Side-chain swaps in a minibinder against a ketosteroid isomerase-related protein

The target was a ketosteroid isomerase-related protein from Bacteroidota.

Target sequence: MATQQSNEQIVRALYEAAEVQDSKLFTSMFTPDGYFWDVSAGKKYYGEDIGNTVDIYAKAFPNMHRELLKVYVKDEENMVMVELTLNGTHNGPLELPLGTIPPTGKTINTPCADFFLLENGKIKQFHCYTAATILFAQIGLLDKIQL

Starting binder sequence: SRAKELLEKGKDYVRDNASDVDLDELEELADELEKENPLLSALLYAYYGEVQKREAIKKFLGDEAEEFFRNN

Predicted starting complex, target first:
């Protein structure tokens, strides 16, 4: 029997690519028409742009670590859900759609839920639900938003 | 203002699922404000994401979603 990675193994390998900040490897793990959707930022990335998601956070948080808390698998639907936290120190500029946030020196441990649809051993859809209000609070941005 | 109302509905939805939140309206207003008030736009997108996350978890976990929400 030929050995193939399970959907869970593929998703865990994706996080390892992000851990070592290898954005080209990260991007290569998506199908040709696959995408990363940063839902809390309202931005989708396709093709070569997918690696930008790793690069943006690696620049802002050079010690970024994604701590996986629980992995849920639905192999019959080729879906994986991951509960994790984004951990790091904000020591570089953070380039968001709202603008670039200069380094604050603050530490984050932001909750996130990630949803994956896989196809033929690659990621077709990555929907990322970062708790952006918590992220903004942890880097001190929330106090600057006026209603 | 309409942005403030949507933010309060988003907060209520995330806290206890008690309010109706129009995802299309959240996204539309966030888009409209992107240039004029990028910080407010970003906050509206953050709540858009939280509402979408809750719905995505309900779909993925089905009947087990309520236990998940109680624990998280």
């Amino acid at each position: 029997m030929a050995t193939q990675q399970s959907n869970e193994q593929i998703v865990r390998a994706l996080y390892e690519a992000a851990e070592v900040q290898d954005s080209k490897l990260f991007t290569s793990m998506f199908t040709p028409d696959g995408y990363f959707w940063d839902v809390s930022a309202g931005k989708k990335y396709y093709g070569e742009d997918i690696g930008n998601t790793v690069d943006i956070y690696a620049k802002a948080f050079p010690n970024m670590h994604r701590e996986l808390l629980k992995v849920y698998v639905k192999d019959e639907e080729n879906m994986v859900m991951v509960e994790l936290t984004l951990n790091g120190t904000h020591n570089g500029p953070l380039e968001l759609p709202l603008g670039t946030i200069p380094p604050t020196g603050k530490t984050i441990n932001t909750p996130c839920a990630d949803f994956f649809l896989l196809e033929n051993g690659k990621i077709k859809q990555f929907h990322c639900y970062t708790a952006a209000t918590i992220l903004f609070a942890q880097i001190g941005l929330l106090d600057k938003i006026q209603l | 203002s309409r942005a403030k109302e949507l933010l309060e509905k988003g907060k209520d939805y995330v806290r206890d699922n008690a309010s109706d939140v129009d995802l299309d309206e959240l996204e539309e207003l966030a888009d409209e404000l992107e240039k004029e008030n990028p910080l407010l736009s970003a906050l509206l997108y953050a709540y858009y994401g939280e509402v979408q996350k809750r719905e995505a978890i309900k779909k993925f976990l089905g009947d087990e979603a309520e236990e998940f929400f109680r624990n998280n």

All structures and binding outcomes below were predicted by computation, and none was measured experimentally.

The first candidate carried A42W in binder helix 3, where alanine had rested against the target's Leu98 and Phe136. The modelled interaction got weaker, and the starting design remained the template. Tryptophan kept both partners and reached target Leu96, but nearby contacts shifted: target Leu98 exchanged the binder's Pro38 for Glu34 and Tyr45, and Tyr45 left target Ala41. The large ring probably fitted only by displacing its neighbours.

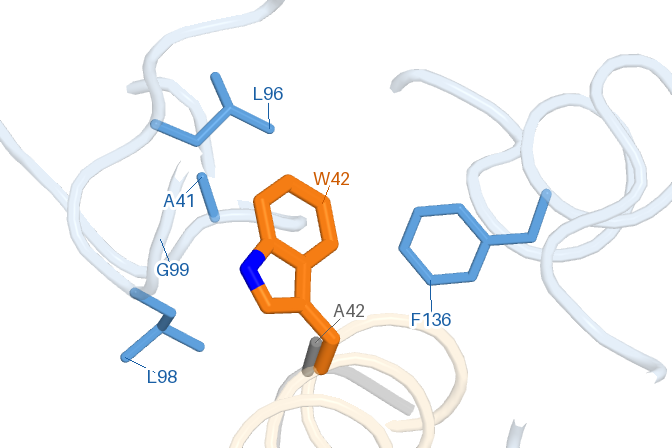
A42W near target Leu96, Leu98 and Phe136, with the old side chain gray, the new one orange and target residues blue. Throughout, dashed lines are the polar contacts of just the one model drawn; only those that persist from model to model count as bonds in the text.

A42E replaced the same alanine, beside target Leu98 and Phe136, with an acidic residue. Predicted affinity decreased sharply, and the swap was dropped. Glutamate retained only Leu98. Hydrophobic surroundings likely offered its carboxylate nothing in return for lost water.

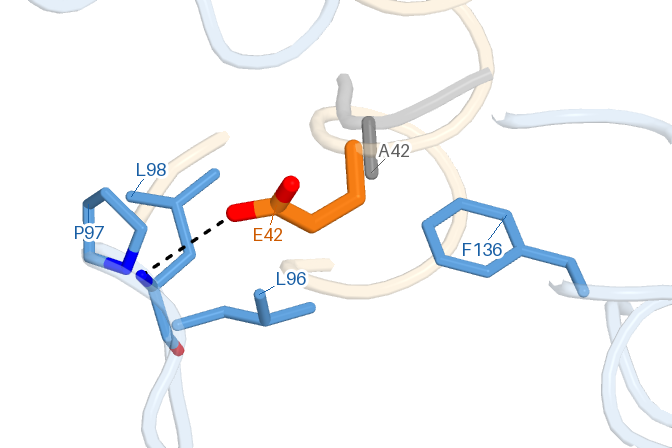
A42E with target Leu96, Pro97, Leu98 and Phe136.

F60Y added a hydroxyl to a helix 3 ring that lay among the target's Tyr72, Lys74, Met79, Val80, Met81 and Phe115, and whose backbone hydrogen-bonded to Lys74. The modelled interface deteriorated, so phenylalanine stayed. Tyrosine formed hydrogen bonds to the backbone of Tyr72, Lys74 and Met79 but lost Val80. Those bonds may not have repaid the cost of burying a polar group.

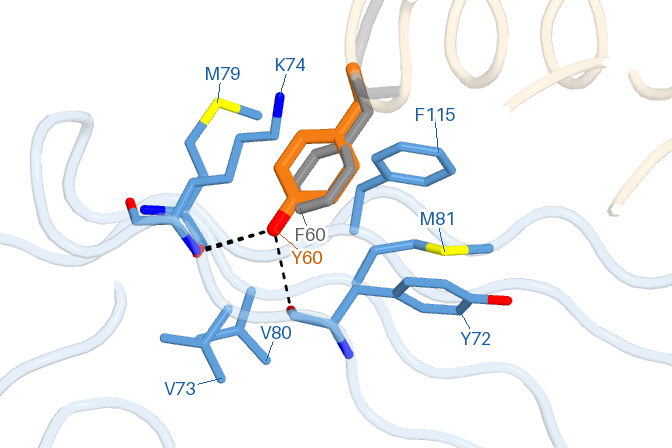
F60Y with target Tyr72, Lys74, Met79, Val80, Met81 and Phe115.

K4E reversed a charge in binder helix 1, at a lysine with no stable target contact. Predicted affinity was essentially unchanged, and the template was kept. Glutamate found no partner either, suggesting that charge mattered little here. Elsewhere, binder Leu43 moved from target Ile145 to Leu147, which binder Leu7 no longer touched.

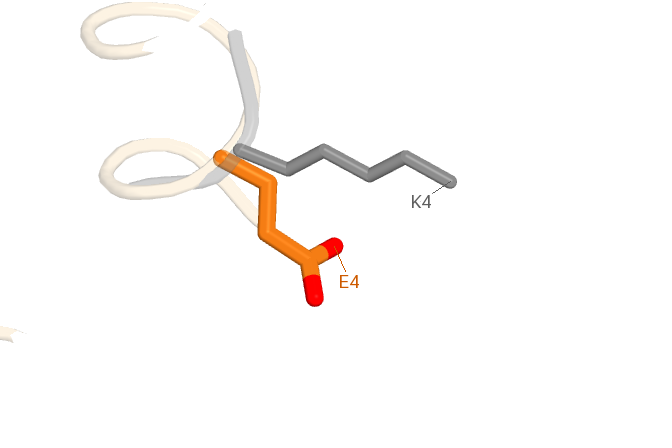
K4E, with no target residue near enough to show.

The next candidate, F60V, put a short branched side chain in place of the ring between target Tyr72, Met81, Phe115 and their neighbours. It was predicted to destabilize the complex severely and was discarded. Valine still met Lys74, Met81 and Phe115, but lost Tyr72, Met79, Val80 and the backbone hydrogen bond. Though hydrophobic, it was apparently too small to fill the site.

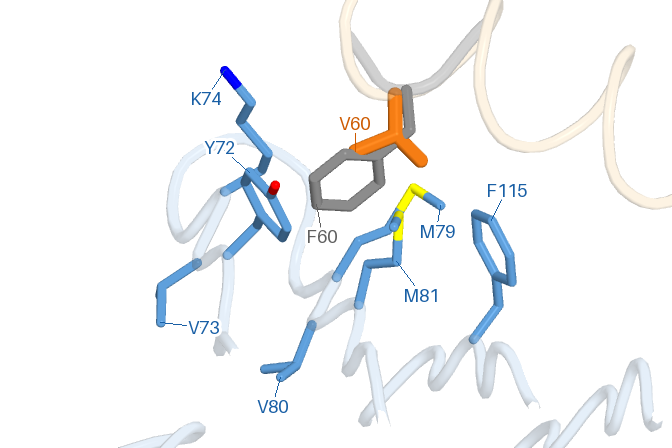
F60V with target Tyr72, Lys74, Met79, Val80, Met81 and Phe115.

F68Y altered a phenylalanine in binder helix 4 that leaned on the target's Tyr72, Met81 and Glu83. The modelled interaction got stronger, and this candidate became the template. Tyrosine stayed against Met81 and Glu83 while losing Tyr72. A hydroxyl plausibly suited the neighbouring carboxylate better than a bare ring edge did, although no hydrogen bond appeared in this model.

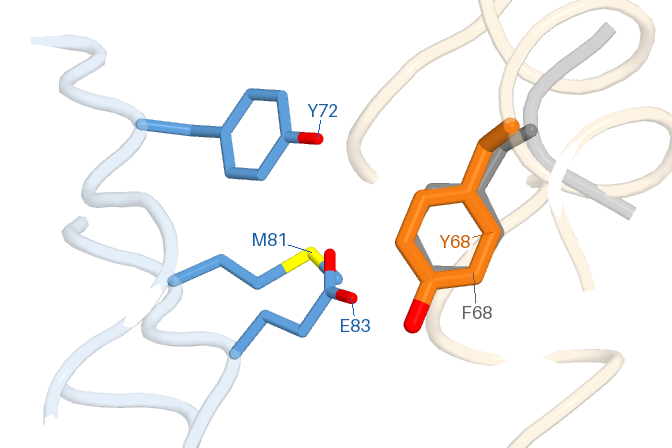
F68Y with target Tyr72, Met81 and Glu83.

On the Tyr68 template, F60D introduced aspartate where the binder's ring had packed against target Tyr72, Met81, Phe115 and adjoining residues. Predicted affinity decreased steeply, and the swap was rejected. The binder could no longer be placed reliably on the target. Aspartate presumably combined the drawbacks of valine and tyrosine, being both short and polar, and added a charge.

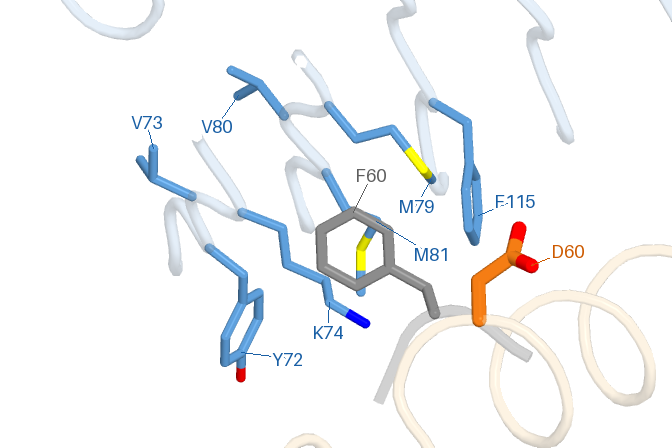
F60D with target Tyr72, Lys74, Met79, Val80, Met81 and Phe115.

K11M removed the charge from a helix 1 lysine that made no lasting contact with the target. The modelled interaction held about level, and the template stood. Methionine also stayed clear of the target, so its hydrophobic side chain seemingly had nothing to engage.

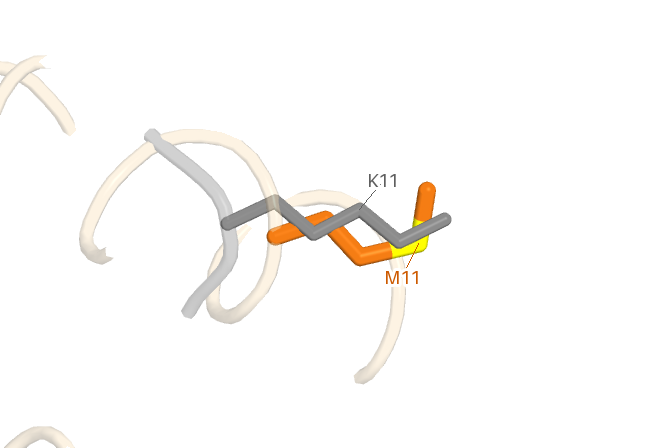
K11M, with no target residue within drawing range.

A42E was tried again, now alongside Tyr68, at the alanine touching target Leu98 and Phe136. The modelled interface deteriorated badly, and alanine was retained. This time glutamate kept both contacts, which pointed to the charge in a nonpolar patch, more than the earlier loss of Phe136, as the likely problem.

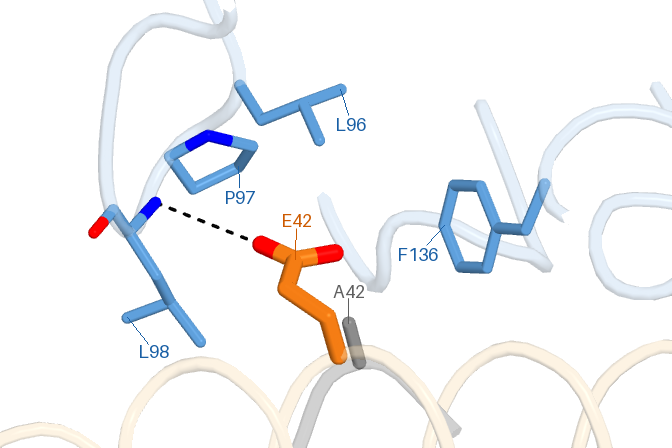
A42E with target Leu96, Pro97, Leu98 and Phe136.

L61A shortened a helix 3 leucine that lay against target Tyr72. The swap was predicted to destabilize the complex greatly and was not kept. Alanine did not reach the target. Binder Phe69 took up contact with Tyr72, while binder Ile57 and Tyr68 both lost target Met81. Leucine may therefore have braced the surrounding hydrophobic cluster as well as making its own contact.

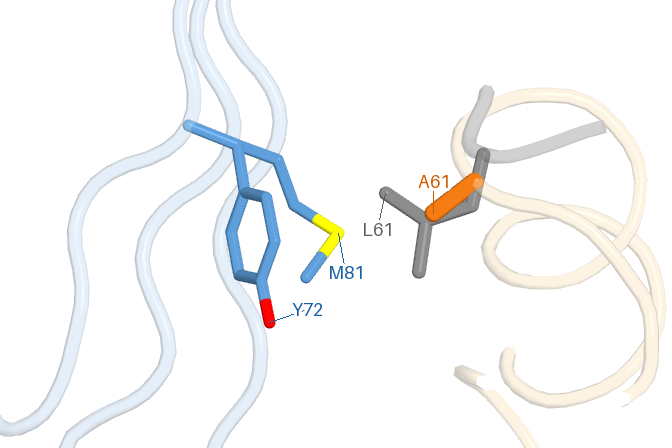
L61A with target Tyr72 and Met81.

In the template, Tyr48 of helix 3 sat against the target's Trp37 and Val39, and Y48I exchanged it for isoleucine. Predicted affinity decreased, leaving the template as it was. Isoleucine held neither partner, and binder Tyr47 lost target Thr133. The reach and flat face of the ring were probably needed here.

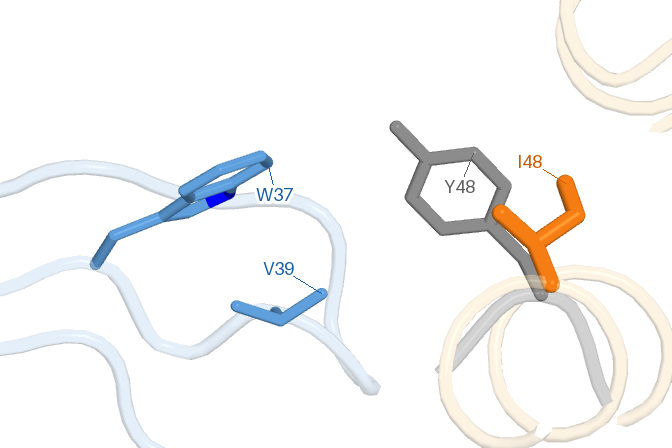
Y48I with target Trp37 and Val39.

L39F enlarged a helix 3 leucine that packed against target Leu141 and Ile145. With phenylalanine the modelled interaction got weaker, so leucine stayed. The ring touched the same residues, and the contacts did not explain the difference. A rigid ring may simply have fitted this aliphatic surface less well.

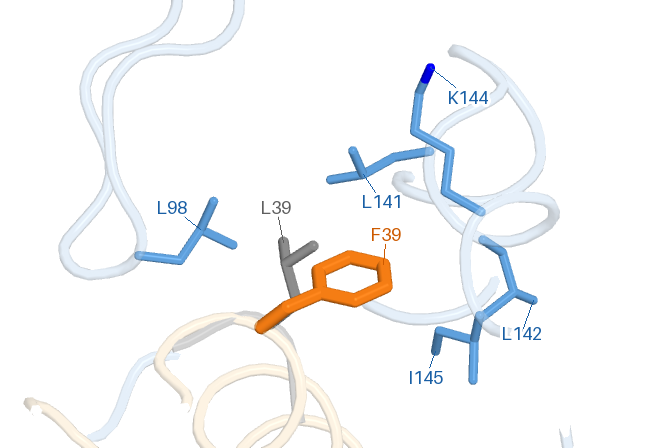
L39F with target Leu98, Leu141, Leu142, Lys144 and Ile145.

A46W placed tryptophan midway along helix 3, where alanine had faced target Ala132. The swap was predicted to destabilize the complex heavily and was set aside. No trustworthy binding arrangement emerged. Contact between alanines implies a close approach of the backbones, which likely left no room for an indole ring.

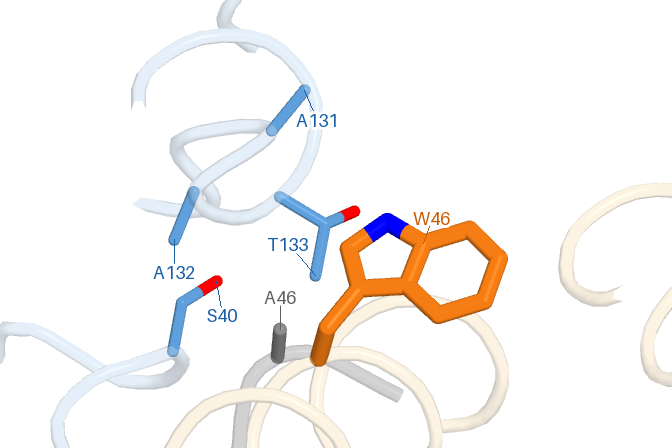
A46W with target Ser40, Ala131, Ala132 and Thr133.

Y47W changed the adjacent binder tyrosine, which touched target Thr133. The modelled interface deteriorated, and the template was unaltered. Tryptophan made no persistent target contact, although a hydrogen bond appeared between the backbones of binder Ala46 and target Ser40. The wider ring may have been unable to settle where tyrosine had.

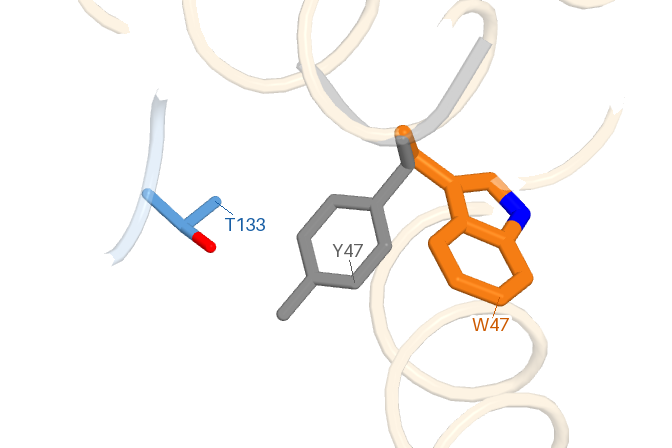
Y47W with target Thr133.

K53R kept the positive charge of a helix 3 lysine lying against target Ala113 and Tyr129. Predicted affinity decreased, and the swap was not adopted. Arginine had the same partners, so the contacts gave no clear cause. Its broad guanidinium group was possibly harder to accommodate than the slimmer tip of lysine.

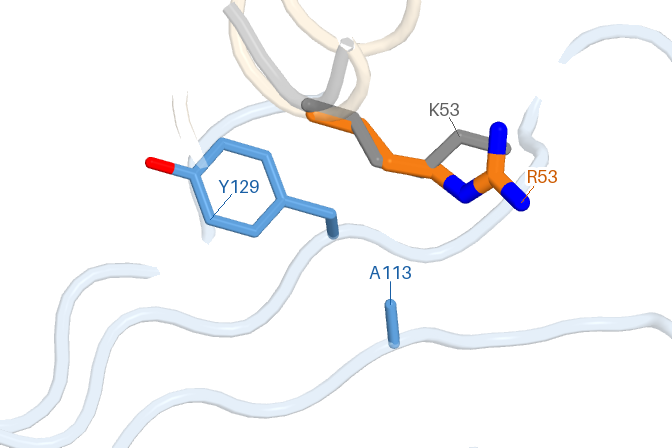
K53R with target Ala113 and Tyr129.

A56G removed the helix 3 methyl group that nestled against the target's Phe115 and Tyr129. The modelled interaction got weaker, and alanine remained. Glycine only grazed Phe115 and lost Tyr129. It probably left a small gap beside these rings and also made the helix more flexible.

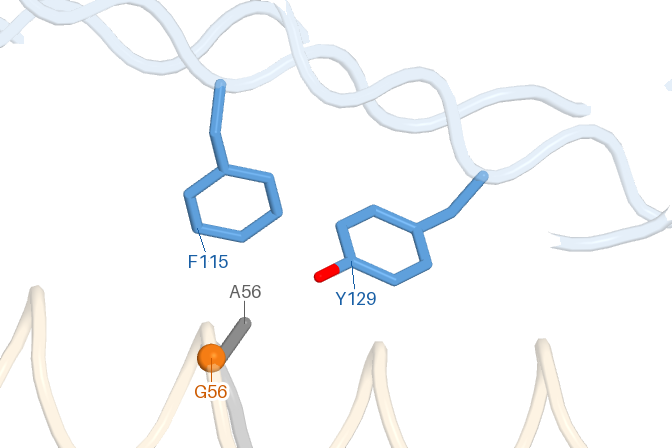
A56G with target Phe115 and Tyr129.

A46I returned to the binder alanine opposite target Ala132, this time with a branched aliphatic residue. A large decrease in predicted affinity followed, and the candidate was discarded. As with tryptophan, the complex could not be modelled with confidence. The gap appeared too narrow even for a medium-sized hydrophobic side chain.

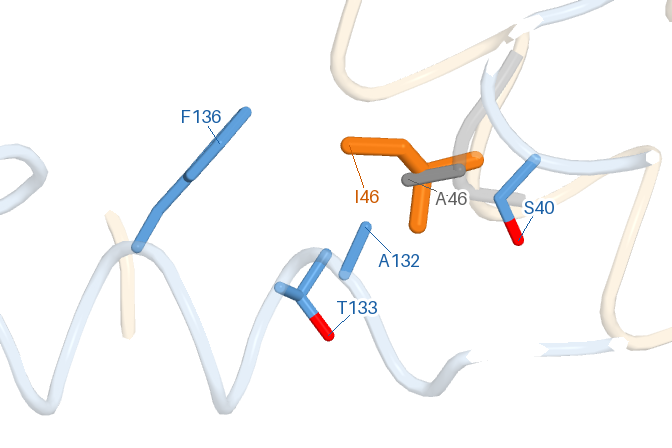
A46I with target Ser40, Ala132, Thr133 and Phe136.

G10A added a methyl group in binder helix 1, at a glycine with no regular target contact. The swap was predicted to stabilize the complex and joined Tyr68 in the template. Alanine did not touch the target either, so any benefit was presumably indirect. It favors helices more than glycine does and may have steadied the binder's fold.

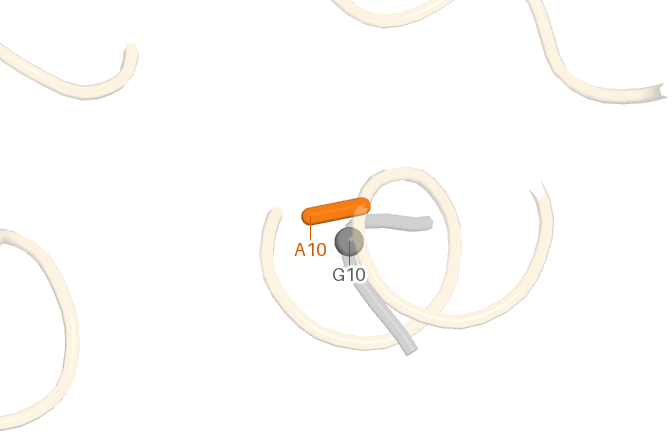
G10A, with no target residue close enough to display.

L23E put an acidic residue in binder helix 2, where leucine had made no sustained contact with the target. The modelled interface improved, and the swap was carried forward. Glutamate brushed the target's Trp37 and Lys44. Binder Leu39 and Leu43 gained target Phe136, while contacts were lost between binder Leu39 and target Lys144, binder Tyr47 and target Thr133, and binder Gln52 and target Val39. Attraction to Lys44 may have helped, though no salt bridge was seen, and the repacking could also have contributed.

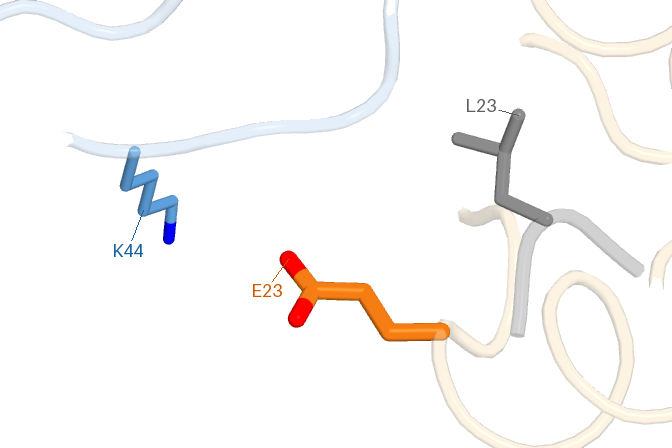
L23E with target Lys44, the old binder overlaid on the new pose.

The best design overall combined G10A, L23E and F68Y. Its predicted affinity was far higher than that of the starting design, and its interface was modelled with confidence. In this model, binder Tyr68 touched target Tyr72 again and hydrogen-bonded to Glu83, and binder Ala46 formed a backbone hydrogen bond with target Ser40.

Final binder sequence: SRAKELLEKAKDYVRDNASDVDEDELEELADELEKENPLLSALLYAYYGEVQKREAIKKFLGDEAEEYFRNN

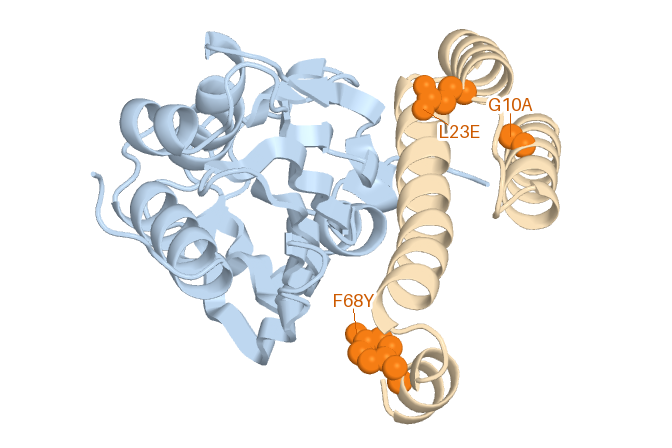
The final complex, with the target pale blue, the binder pale orange and side chains that differ from the start as orange spheres.

Taken together, the predictions favored a binder whose helix 3 carried most of the interface, with side chains closely matched to the available space. They preferred phenylalanine at binder position 60, among target Tyr72, Met79, Met81 and Phe115, supported by leucine at 61. Alanine suited binder positions 42, 46 and 56, facing the target's Leu98 and Phe136, its Ala132, and its Phe115 and Tyr129, respectively. Leucine at 39, tyrosine at 47 and 48, and lysine at 53 were each preferred to the alternative tried.

Beyond that helix, the models favored tyrosine at binder position 68 beside target Glu83, glutamate at 23 near target Lys44, and helix-forming alanine at 10, while the swaps at 4 and 11 made little difference. They argued against acidic residues at 42 or 60, added bulk at 42 and especially 46, a buried hydroxyl at 60, and shorter side chains at 48, 56, 60 or 61.